Side-chain substitutions in a minibinder against a PIN domain nuclease

The target is a PIN domain nuclease from the TACK group.

Target sequence: MRDSYLLDSSAIYPLLDYLEATDTEKIHILRLTLYEIGNIIWKEHYLFKRIKDAEKTCILFHKFLSSLRILEDPPMNESMKIAVNRGLSFYDACYIAASEKHGLTLVSNDSKILKNSSAISFNDFRERTR

Starting binder sequence: MKSKTERILREMMDFLLELSEEEAEEIDDPEEKEEAKKEVRSVRSKIEKAFKEGKYGEAVDILLKFL

A model of the two together, with the target as the first chain:
Amino acid sequence: MRDSYLLDSSAIYPLLDYLEATDTEKIHILRLTLYEIGNIIWKEHYLFKRIKDAEKTCILFHKFLSSLRILEDPPMNESMKIAVNRGLSFYDACYIAASEKHGLTLVSNDSKILKNSSAISFNDFRERTR
Amino acid sequence: MKSKTERILREMMDFLLELSEEEAEEIDDPEEKEEAKKEVRSVRSKIEKAFKEGKYGEAVDILLKFL
Repeated sequence: MRDSYLLDSSAIYPLLDYLEATDTEKIHILRLTLYEIGNIIWKEHYLFKRIKDAEKTCILFHKFLSSLRILEDPPMNESMKIAVNRGLSFYDACYIAASEKHGLTLVSNDSKILKNSSAISFNDFRERTR
Repeated sequence: MKSKTERILREMMDFLLELSEEEAEEIDDPEEKEEAKKEVRSVRSKIEKAFKEGKYGEAVDILLKFL
């Protein structure tokens, strides 16, 4: 059985530390993930002052993320149903909806996603793919 | 054997380091210019070492702290 994975934004940075052991053909993200990472870079630069060159950082992550398999976002109504029924943000629900629609294992370190879905933590993903 | 993703990261890091070298070359003060150029060479060397050891996360961290 060949497992394929959907990673949310919380799993992207840990993936970089594990990249040499990762079959990236099995790694999926959403188009939404690009915007979430862009917003994280903006916060790291503007609010937290931990990134001094946000534009170069964005170039790096854009190329990295574009090398992964990018899925179409799920229909809004499917995501909203999950968000309402499980008490999740719309964006978290998008990941759950996409993972269920495509039969992918969702990887996330977000506690609400882990509690309210079949998602596995990044640590579990690492153990499963060793 | 290098993966497609590793190749893309290496190419992008090289591009960003080359851009940083060009920015350093445009510095007017010769002493500041040489110091900036030495910093870019040091960062490139550390990144190449990390890549040879398969530590891509470390390579990215090194570049991000330099940027």

All structures and binding effects described here are computed, and none has been measured.

The first step makes Met12→Asn/Lys65→Asp, in helices 1 and 3 of the binder. The starting design cannot be placed reliably on the target, so neither residue has known contacts. The pair is predicted to strengthen binding and becomes the baseline. Asn12 lies against target Ile59, Leu60 and Lys63 and hydrogen-bonds to the backbone of the first two, while Asp65 only grazes target Lys52. Position 12 therefore seems the likelier contributor.

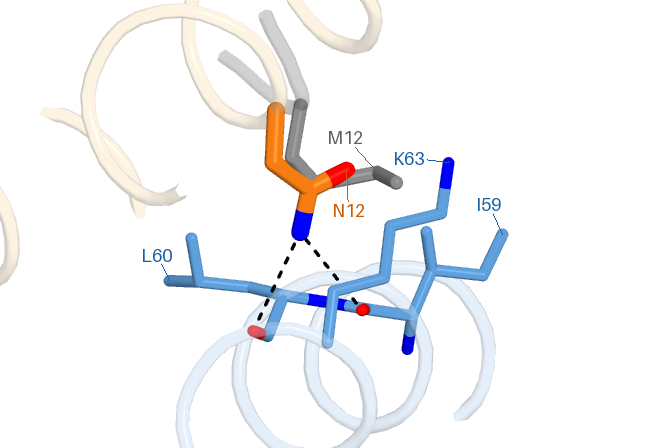
Met12→Asn beside target Ile59, Leu60 and Lys63, with the old side chain gray, the new one orange and target residues blue. The close-ups each come from a single predicted structure, whose polar contacts are dashed; the text follows the consensus of the predictions, so the two can differ.

Next comes Lys4→Tyr/Thr5→Pro in helix 1. Lys4 skims target Glu25 and Ser67; Thr5 touches target Leu19, Thr24, Phe64 and Ser67 and hydrogen-bonds to both hydroxyl-bearing residues. The calculation strongly favors the pair, and it is kept. Tyr4 rests on target Ser67, Pro5 fits against Thr24, Phe64, Ser67 and Leu68, and binder Leu9 gains target Phe64. Proline is well tolerated near the start of a helix, and its nonpolar packing may outweigh the lost hydrogen bonds.

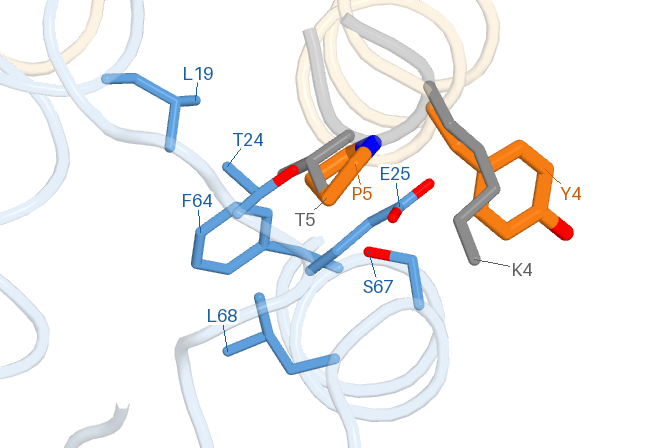
Lys4→Tyr/Thr5→Pro near target Thr24, Phe64, Ser67 and Leu68.

Asn12→Tyr/Leu16→Trp alters two helix 1 residues, the first touching target Ile59, Leu60 and Lys63 and the second Lys56. Binding is predicted to weaken greatly, with no dependable pose remaining. Two large rings a turn apart probably crowd the target helix.

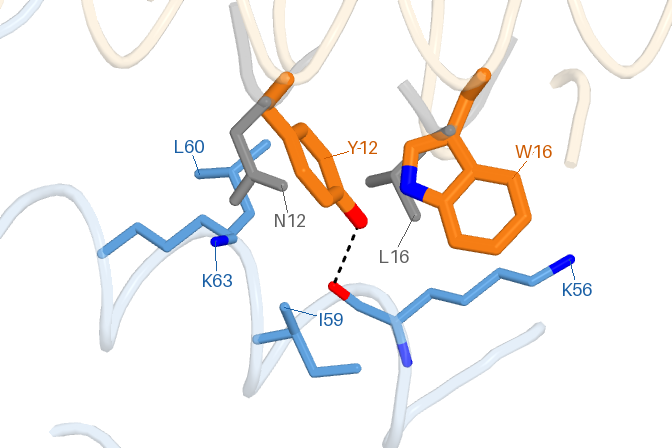
Asn12→Tyr/Leu16→Trp near target Lys56, Ile59, Leu60 and Lys63.

In helix 3, Val60→Phe/Leu64→His replaces a valine touching target Leu16, Leu60 and Phe61 and a leucine touching Thr57. The pair is disfavored by the calculation. Phe60 adds target Phe64, and His64 hydrogen-bonds to Tyr13 and meets Ile51 and Phe61. However, the binder shifts and its Pro5 loses target Phe64 and Ser67, suggesting that the rings fit at the expense of contacts elsewhere.

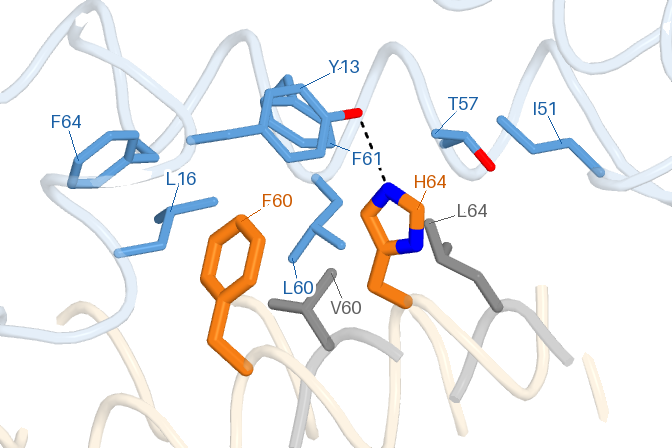
Val60→Phe/Leu64→His among target Tyr13, Thr57, Leu60 and Phe61.

The following step is Ile8→Val/Leu67→Ile. Ile8, in helix 1, meets target Lys63 and Ser67, and the binder's terminal Leu67 meets target Lys56. These substitutions are predicted to strengthen binding and join the baseline. Both residues keep the same partners, so the contacts do not explain the gain.

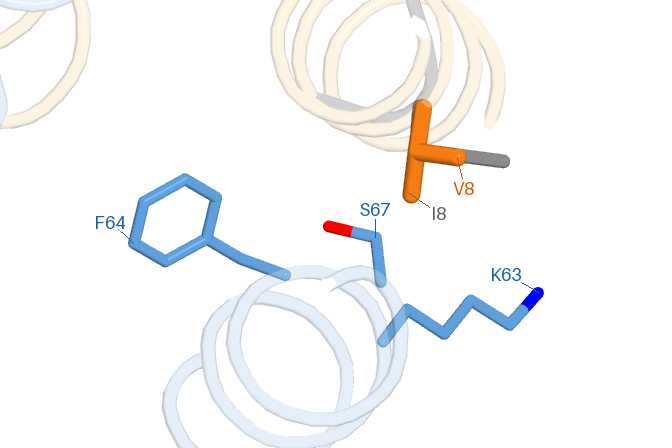
Ile8→Val beside target Lys63, Phe64 and Ser67.

Tyr4→His/Ile67→Ala changes the binder's two ends, which rest on target Ser67 and Lys56 respectively. The calculation strongly disfavors it and finds no reliable pose. Both side chains become smaller and less hydrophobic, which may loosen the edges of the interface.

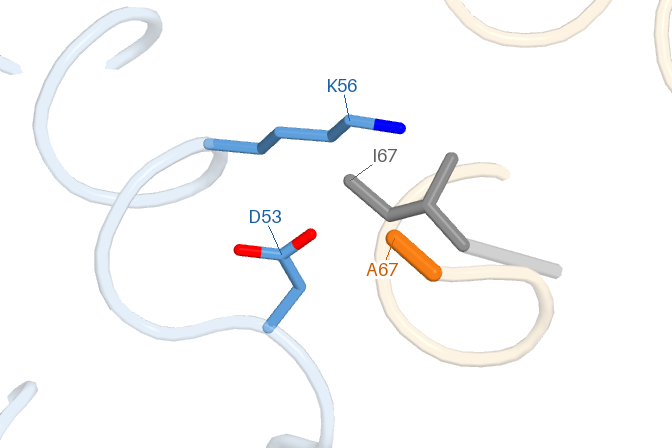
Ile67→Ala near target Asp53 and Lys56.

Asn12→Val/Lys46→Glu removes the asparagine's hydrogen bonds to the backbone of target Ile59 and Leu60; Lys46, in helix 2, has no lasting target contact. The pair is favored by the calculation and carried forward. Val12 nestles against target Ile59, Leu60 and Lys63, while Glu46 stays clear. A compact hydrophobe plausibly suits this largely nonpolar patch better than an amide does.

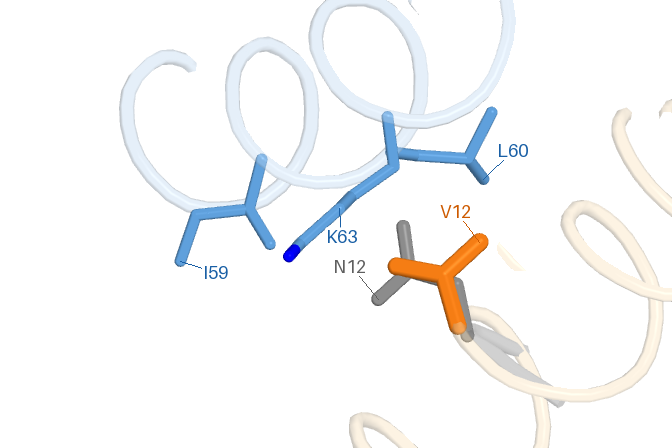
Asn12→Val against target Ile59, Leu60 and Lys63.

Pro5→Ser/Glu6→His/Tyr56→Ile/Val60→Asp spans helices 1 and 3. Pro5 touches target Thr24, Ser67 and Leu68, and Glu6 touches Leu19 near Glu20. Tyr56 covers target Leu16 and Leu19, and Val60 covers Leu16 and Leu60. A large weakening of binding is predicted, and the pose becomes uncertain. Burying aspartate among leucines is a likely cost, though the four effects cannot be separated.

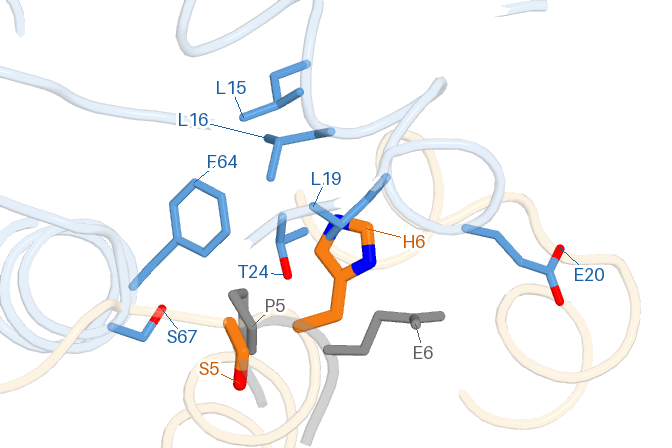
Pro5→Ser/Glu6→His, overlaid on the baseline pose, near target Leu19, Glu20, Thr24 and Ser67.

In Asp14→Arg/Gly54→Ala, the helix 1 aspartate has no persistent target partner, and the loop glycine brushes target Asp17 and Glu20. This step is strongly disfavored by the calculation, which can no longer place the binder with confidence. Such sparse contacts offer no explanation.

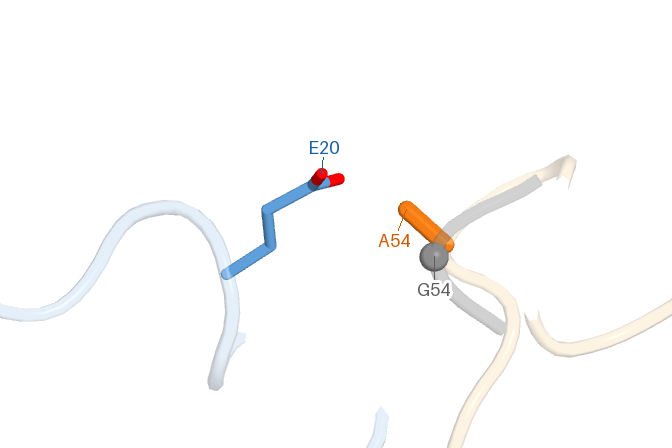
Gly54→Ala, overlaid on the baseline pose, beside target Glu20.

The next step is Pro5→Ala/Glu6→Ala/Glu58→Asp/Leu64→Phe. Pro5 meets target Thr24, Ser67 and Leu68, Glu6 meets Leu19, Glu58 grazes Asp17, and Leu64 meets Thr57. Binding is predicted to weaken sharply. The new binder Phe64 adds target Leu60 and Phe61, but Ala5 trades Ser67 and Leu68 for target Phe64, and binder Val60 loses target Leu16. Disturbed packing at these two sites may outweigh the gains.

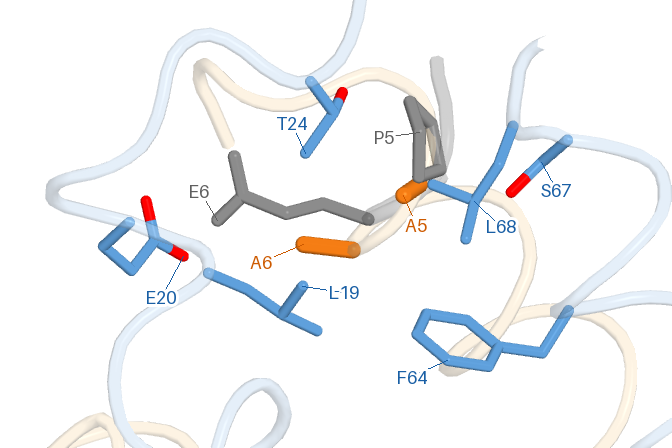
Pro5→Ala/Glu6→Ala near target Leu19, Glu20, Thr24 and Phe64.

Met13→Ile/Glu32→Lys/Gly54→Ala/Asp61→Ala follows. Met13 touches target Leu60, Glu32 has no steady partner, Gly54 brushes target Asp17 and Glu20, and Asp61 hydrogen-bonds to Tyr13. The calculation favors the set, making it the baseline. Ile13 keeps target Leu60, Lys32 remains uninvolved, and Ala54 rests on Glu20. Ala61 gives up the hydrogen bond, but target Tyr13 now contacts binder Val60 and forms a backbone hydrogen bond with Gly57, so helix 3 may sit more snugly. Since Ala54 is tolerated here, Asp14→Arg is the likelier cause of the earlier loss.

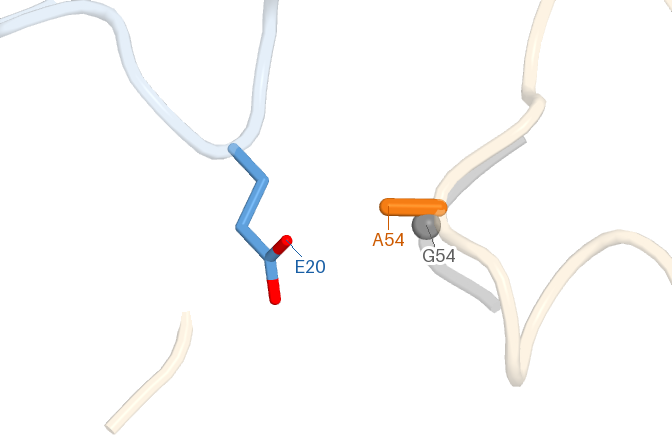
Gly54→Ala beside target Glu20.

Glu6→Leu/Leu16→Val replaces a glutamate touching target Leu19 and the like-charged Glu20, and a leucine spanning target Lys56, Ile59 and Leu60. It is predicted to weaken binding. Leu6 keeps both partners without the repulsion, but Val16 reaches only Lys56 and is probably too short to cover the patch.

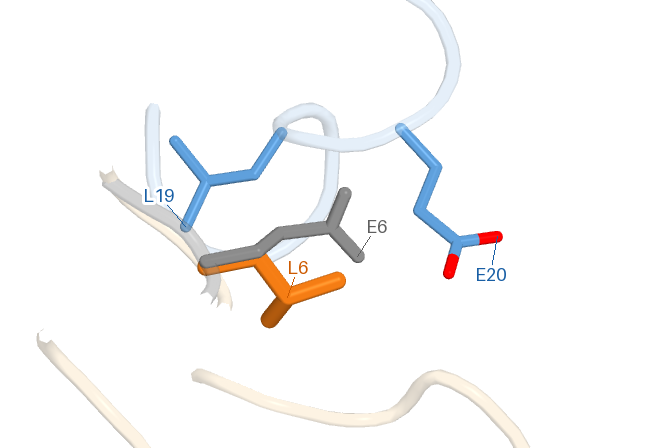
Glu6→Leu beside target Leu19 and Glu20.

In Phe15→Leu/Gly57→Glu, the helix 1 phenylalanine only skims target Ile59, whereas the helix 3 glycine makes backbone hydrogen bonds with Tyr13 and Asp17. The pair is strongly disfavored by the calculation and yields no trustworthy pose. Glutamate probably adds both bulk and repulsion beside target Asp17.

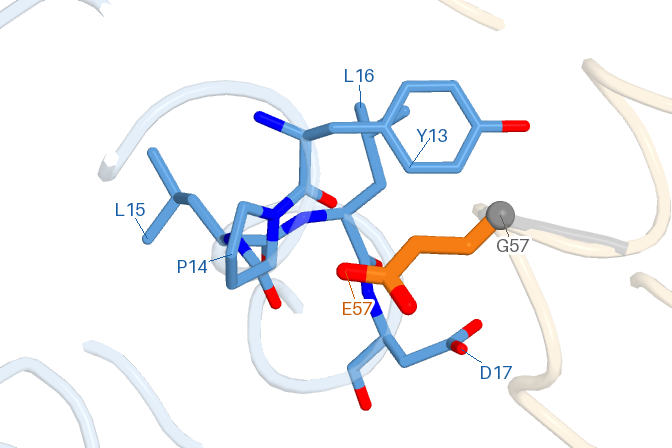
Gly57→Glu, overlaid on the baseline pose, near target Tyr13, Leu16 and Asp17.

Glu6→His/Val12→Met alters the residues facing target Leu19 and Glu20, and target Ile59, Leu60 and Lys63, respectively. Predicted binding is much weaker. His6 retains its partners, but Met12, the starting residue restored, touches only Lys63. The long, flexible chain apparently fits this site less well than valine.

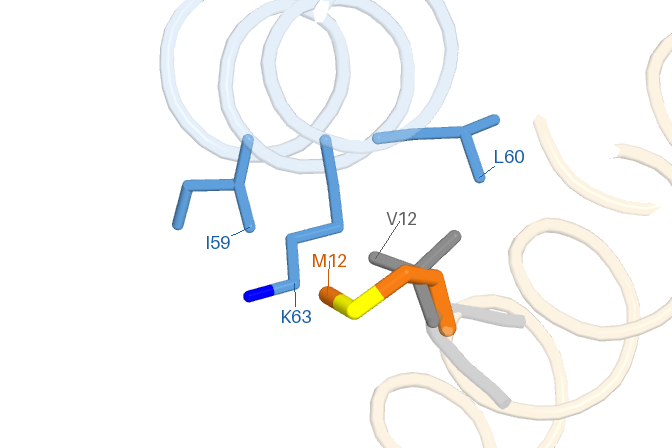
Val12→Met near target Ile59, Leu60 and Lys63.

Glu6→Tyr/Tyr56→Phe again changes the neighbor of target Leu19 and Glu20, along with a tyrosine that covers target Leu16 and Leu19 and makes a backbone hydrogen bond with Asp17. The calculation disfavors it. Phe56 keeps both leucines and adds Glu20 but lacks that bond, while Tyr6 hardly reaches Leu19 and Ala54 loses Glu20. Any of these losses could contribute.

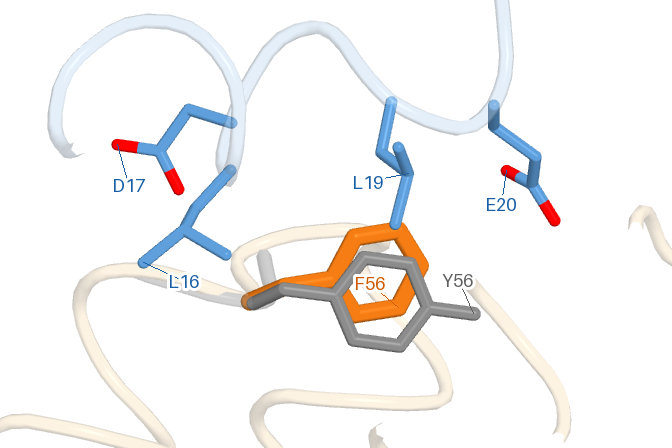
Tyr56→Phe among target Leu16, Asp17, Leu19 and Glu20.

Glu6→Arg/Gly57→Tyr reverses the charge beside target Glu20 and enlarges the glycine bonded to target Tyr13 and Asp17. Binding is predicted to weaken greatly. Arg6 forms a salt bridge with Glu20, and Tyr57 touches target Tyr13, Leu16 and Asp17. Yet the glycine's hydrogen bonds vanish, binder Tyr56 loses target Leu16, and Val60 loses Tyr13, as though the ring wedges helix 3 away.

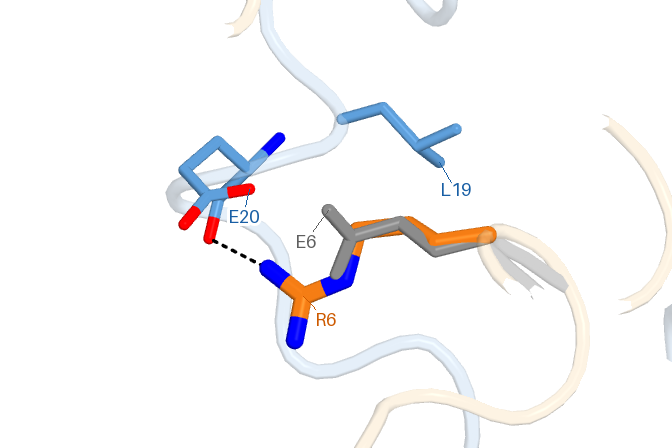
Glu6→Arg beside target Leu19 and Glu20.

Another step makes Glu6→Tyr/Val8→Met/Gly57→Phe/Leu64→Asn. Glu6 touches target Leu19 and Glu20, Val8 touches Lys63 and Ser67, Gly57 bonds to Tyr13 and Asp17, and Leu64 touches Thr57. The set is heavily disfavored by the calculation, and no pose is convincing. Crowding at position 57 is one plausible cause among several.

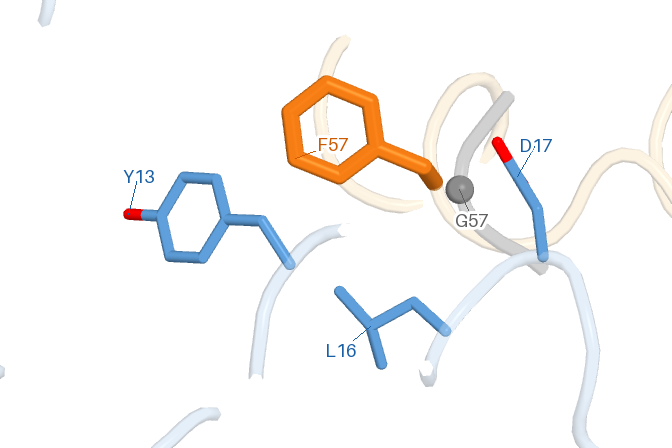
Gly57→Phe near target Tyr13, Leu16 and Asp17.

Leu16→Arg/Glu58→Asp replaces the leucine against target Lys56, Ile59 and Leu60 and shortens a glutamate that grazes Asp17. It is predicted to weaken binding severely, leaving the placement unresolved. Arginine would bring positive charge onto a nonpolar patch beside a lysine, probably the greater cost.

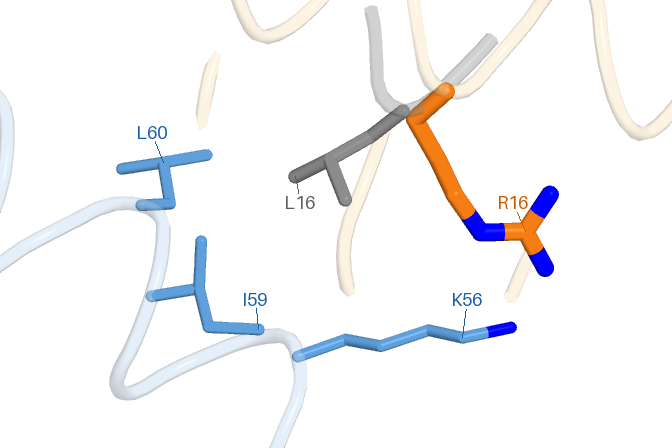
Leu16→Arg near target Lys56, Ile59 and Leu60.

Val8→Lys/Gly57→Ile changes the valine against target Lys63 and Ser67 and the glycine bonded to Tyr13 and Asp17. The calculation strongly disfavors the pair and settles on no reliable pose. Lys8 may repel target Lys63, and a branched side chain at 57 may block the close backbone approach.

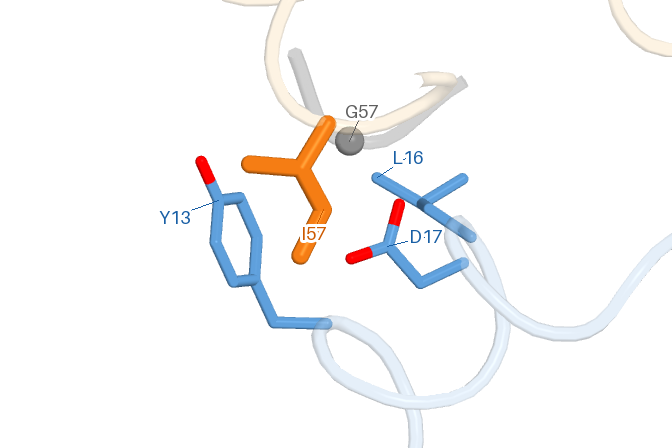
Gly57→Ile near target Tyr13, Leu16 and Asp17.

The best design is thus the baseline reached with Met13→Ile/Glu32→Lys/Gly54→Ala/Asp61→Ala. It has a confidently modeled interface and is predicted to bind far more strongly than the starting design.

Final binder sequence: MKSYPERVLREVIDFLLELSEEEAEEIDDPEKKEEAKKEVRSVRSEIEKAFKEAKYGEAVAILLDFI

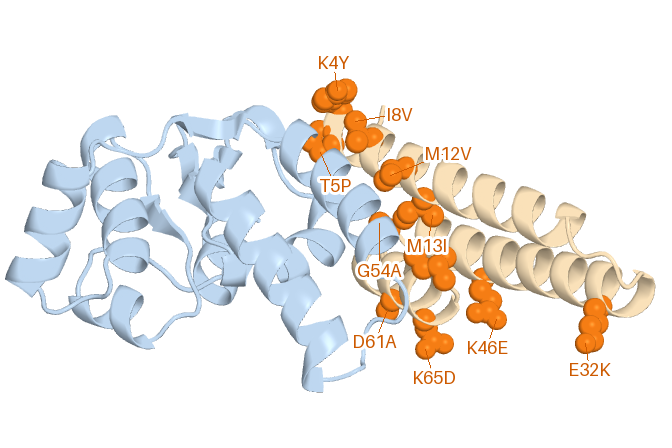
The final complex, with the target pale blue, the binder pale orange and side chains that differ from the start shown as orange spheres.

Against this target, the predictions favor compact nonpolar side chains along binder helix 1. Tyr4, Pro5 and Val8 gather around target Ser67, and Leu9 meets target Phe64. Val12, Ile13 and Leu16 cover the patch formed by target Ile59 and Leu60. Target Lys56 takes a salt bridge from binder Glu23 and packing from Leu16 and Ile67.

On helix 3, the predictions favor an aromatic Tyr56 over target Leu16 and Leu19, glycine at 57 for a close approach to Tyr13 and Asp17, valine at 60 among Tyr13, Leu16, Leu60 and Phe61, and leucine at 64 against Thr57. Binder Glu6 remains despite its nearness to target Glu20, as no variant replacing it is favored.

Because every step combines substitutions, these single-position preferences are inferences. The calculation argues against any of the larger residues tried at 57, long or bulky residues at 12, rings at 60 and 64, a shorter or much bulkier residue at 16, and charge at 8, 16 or 60.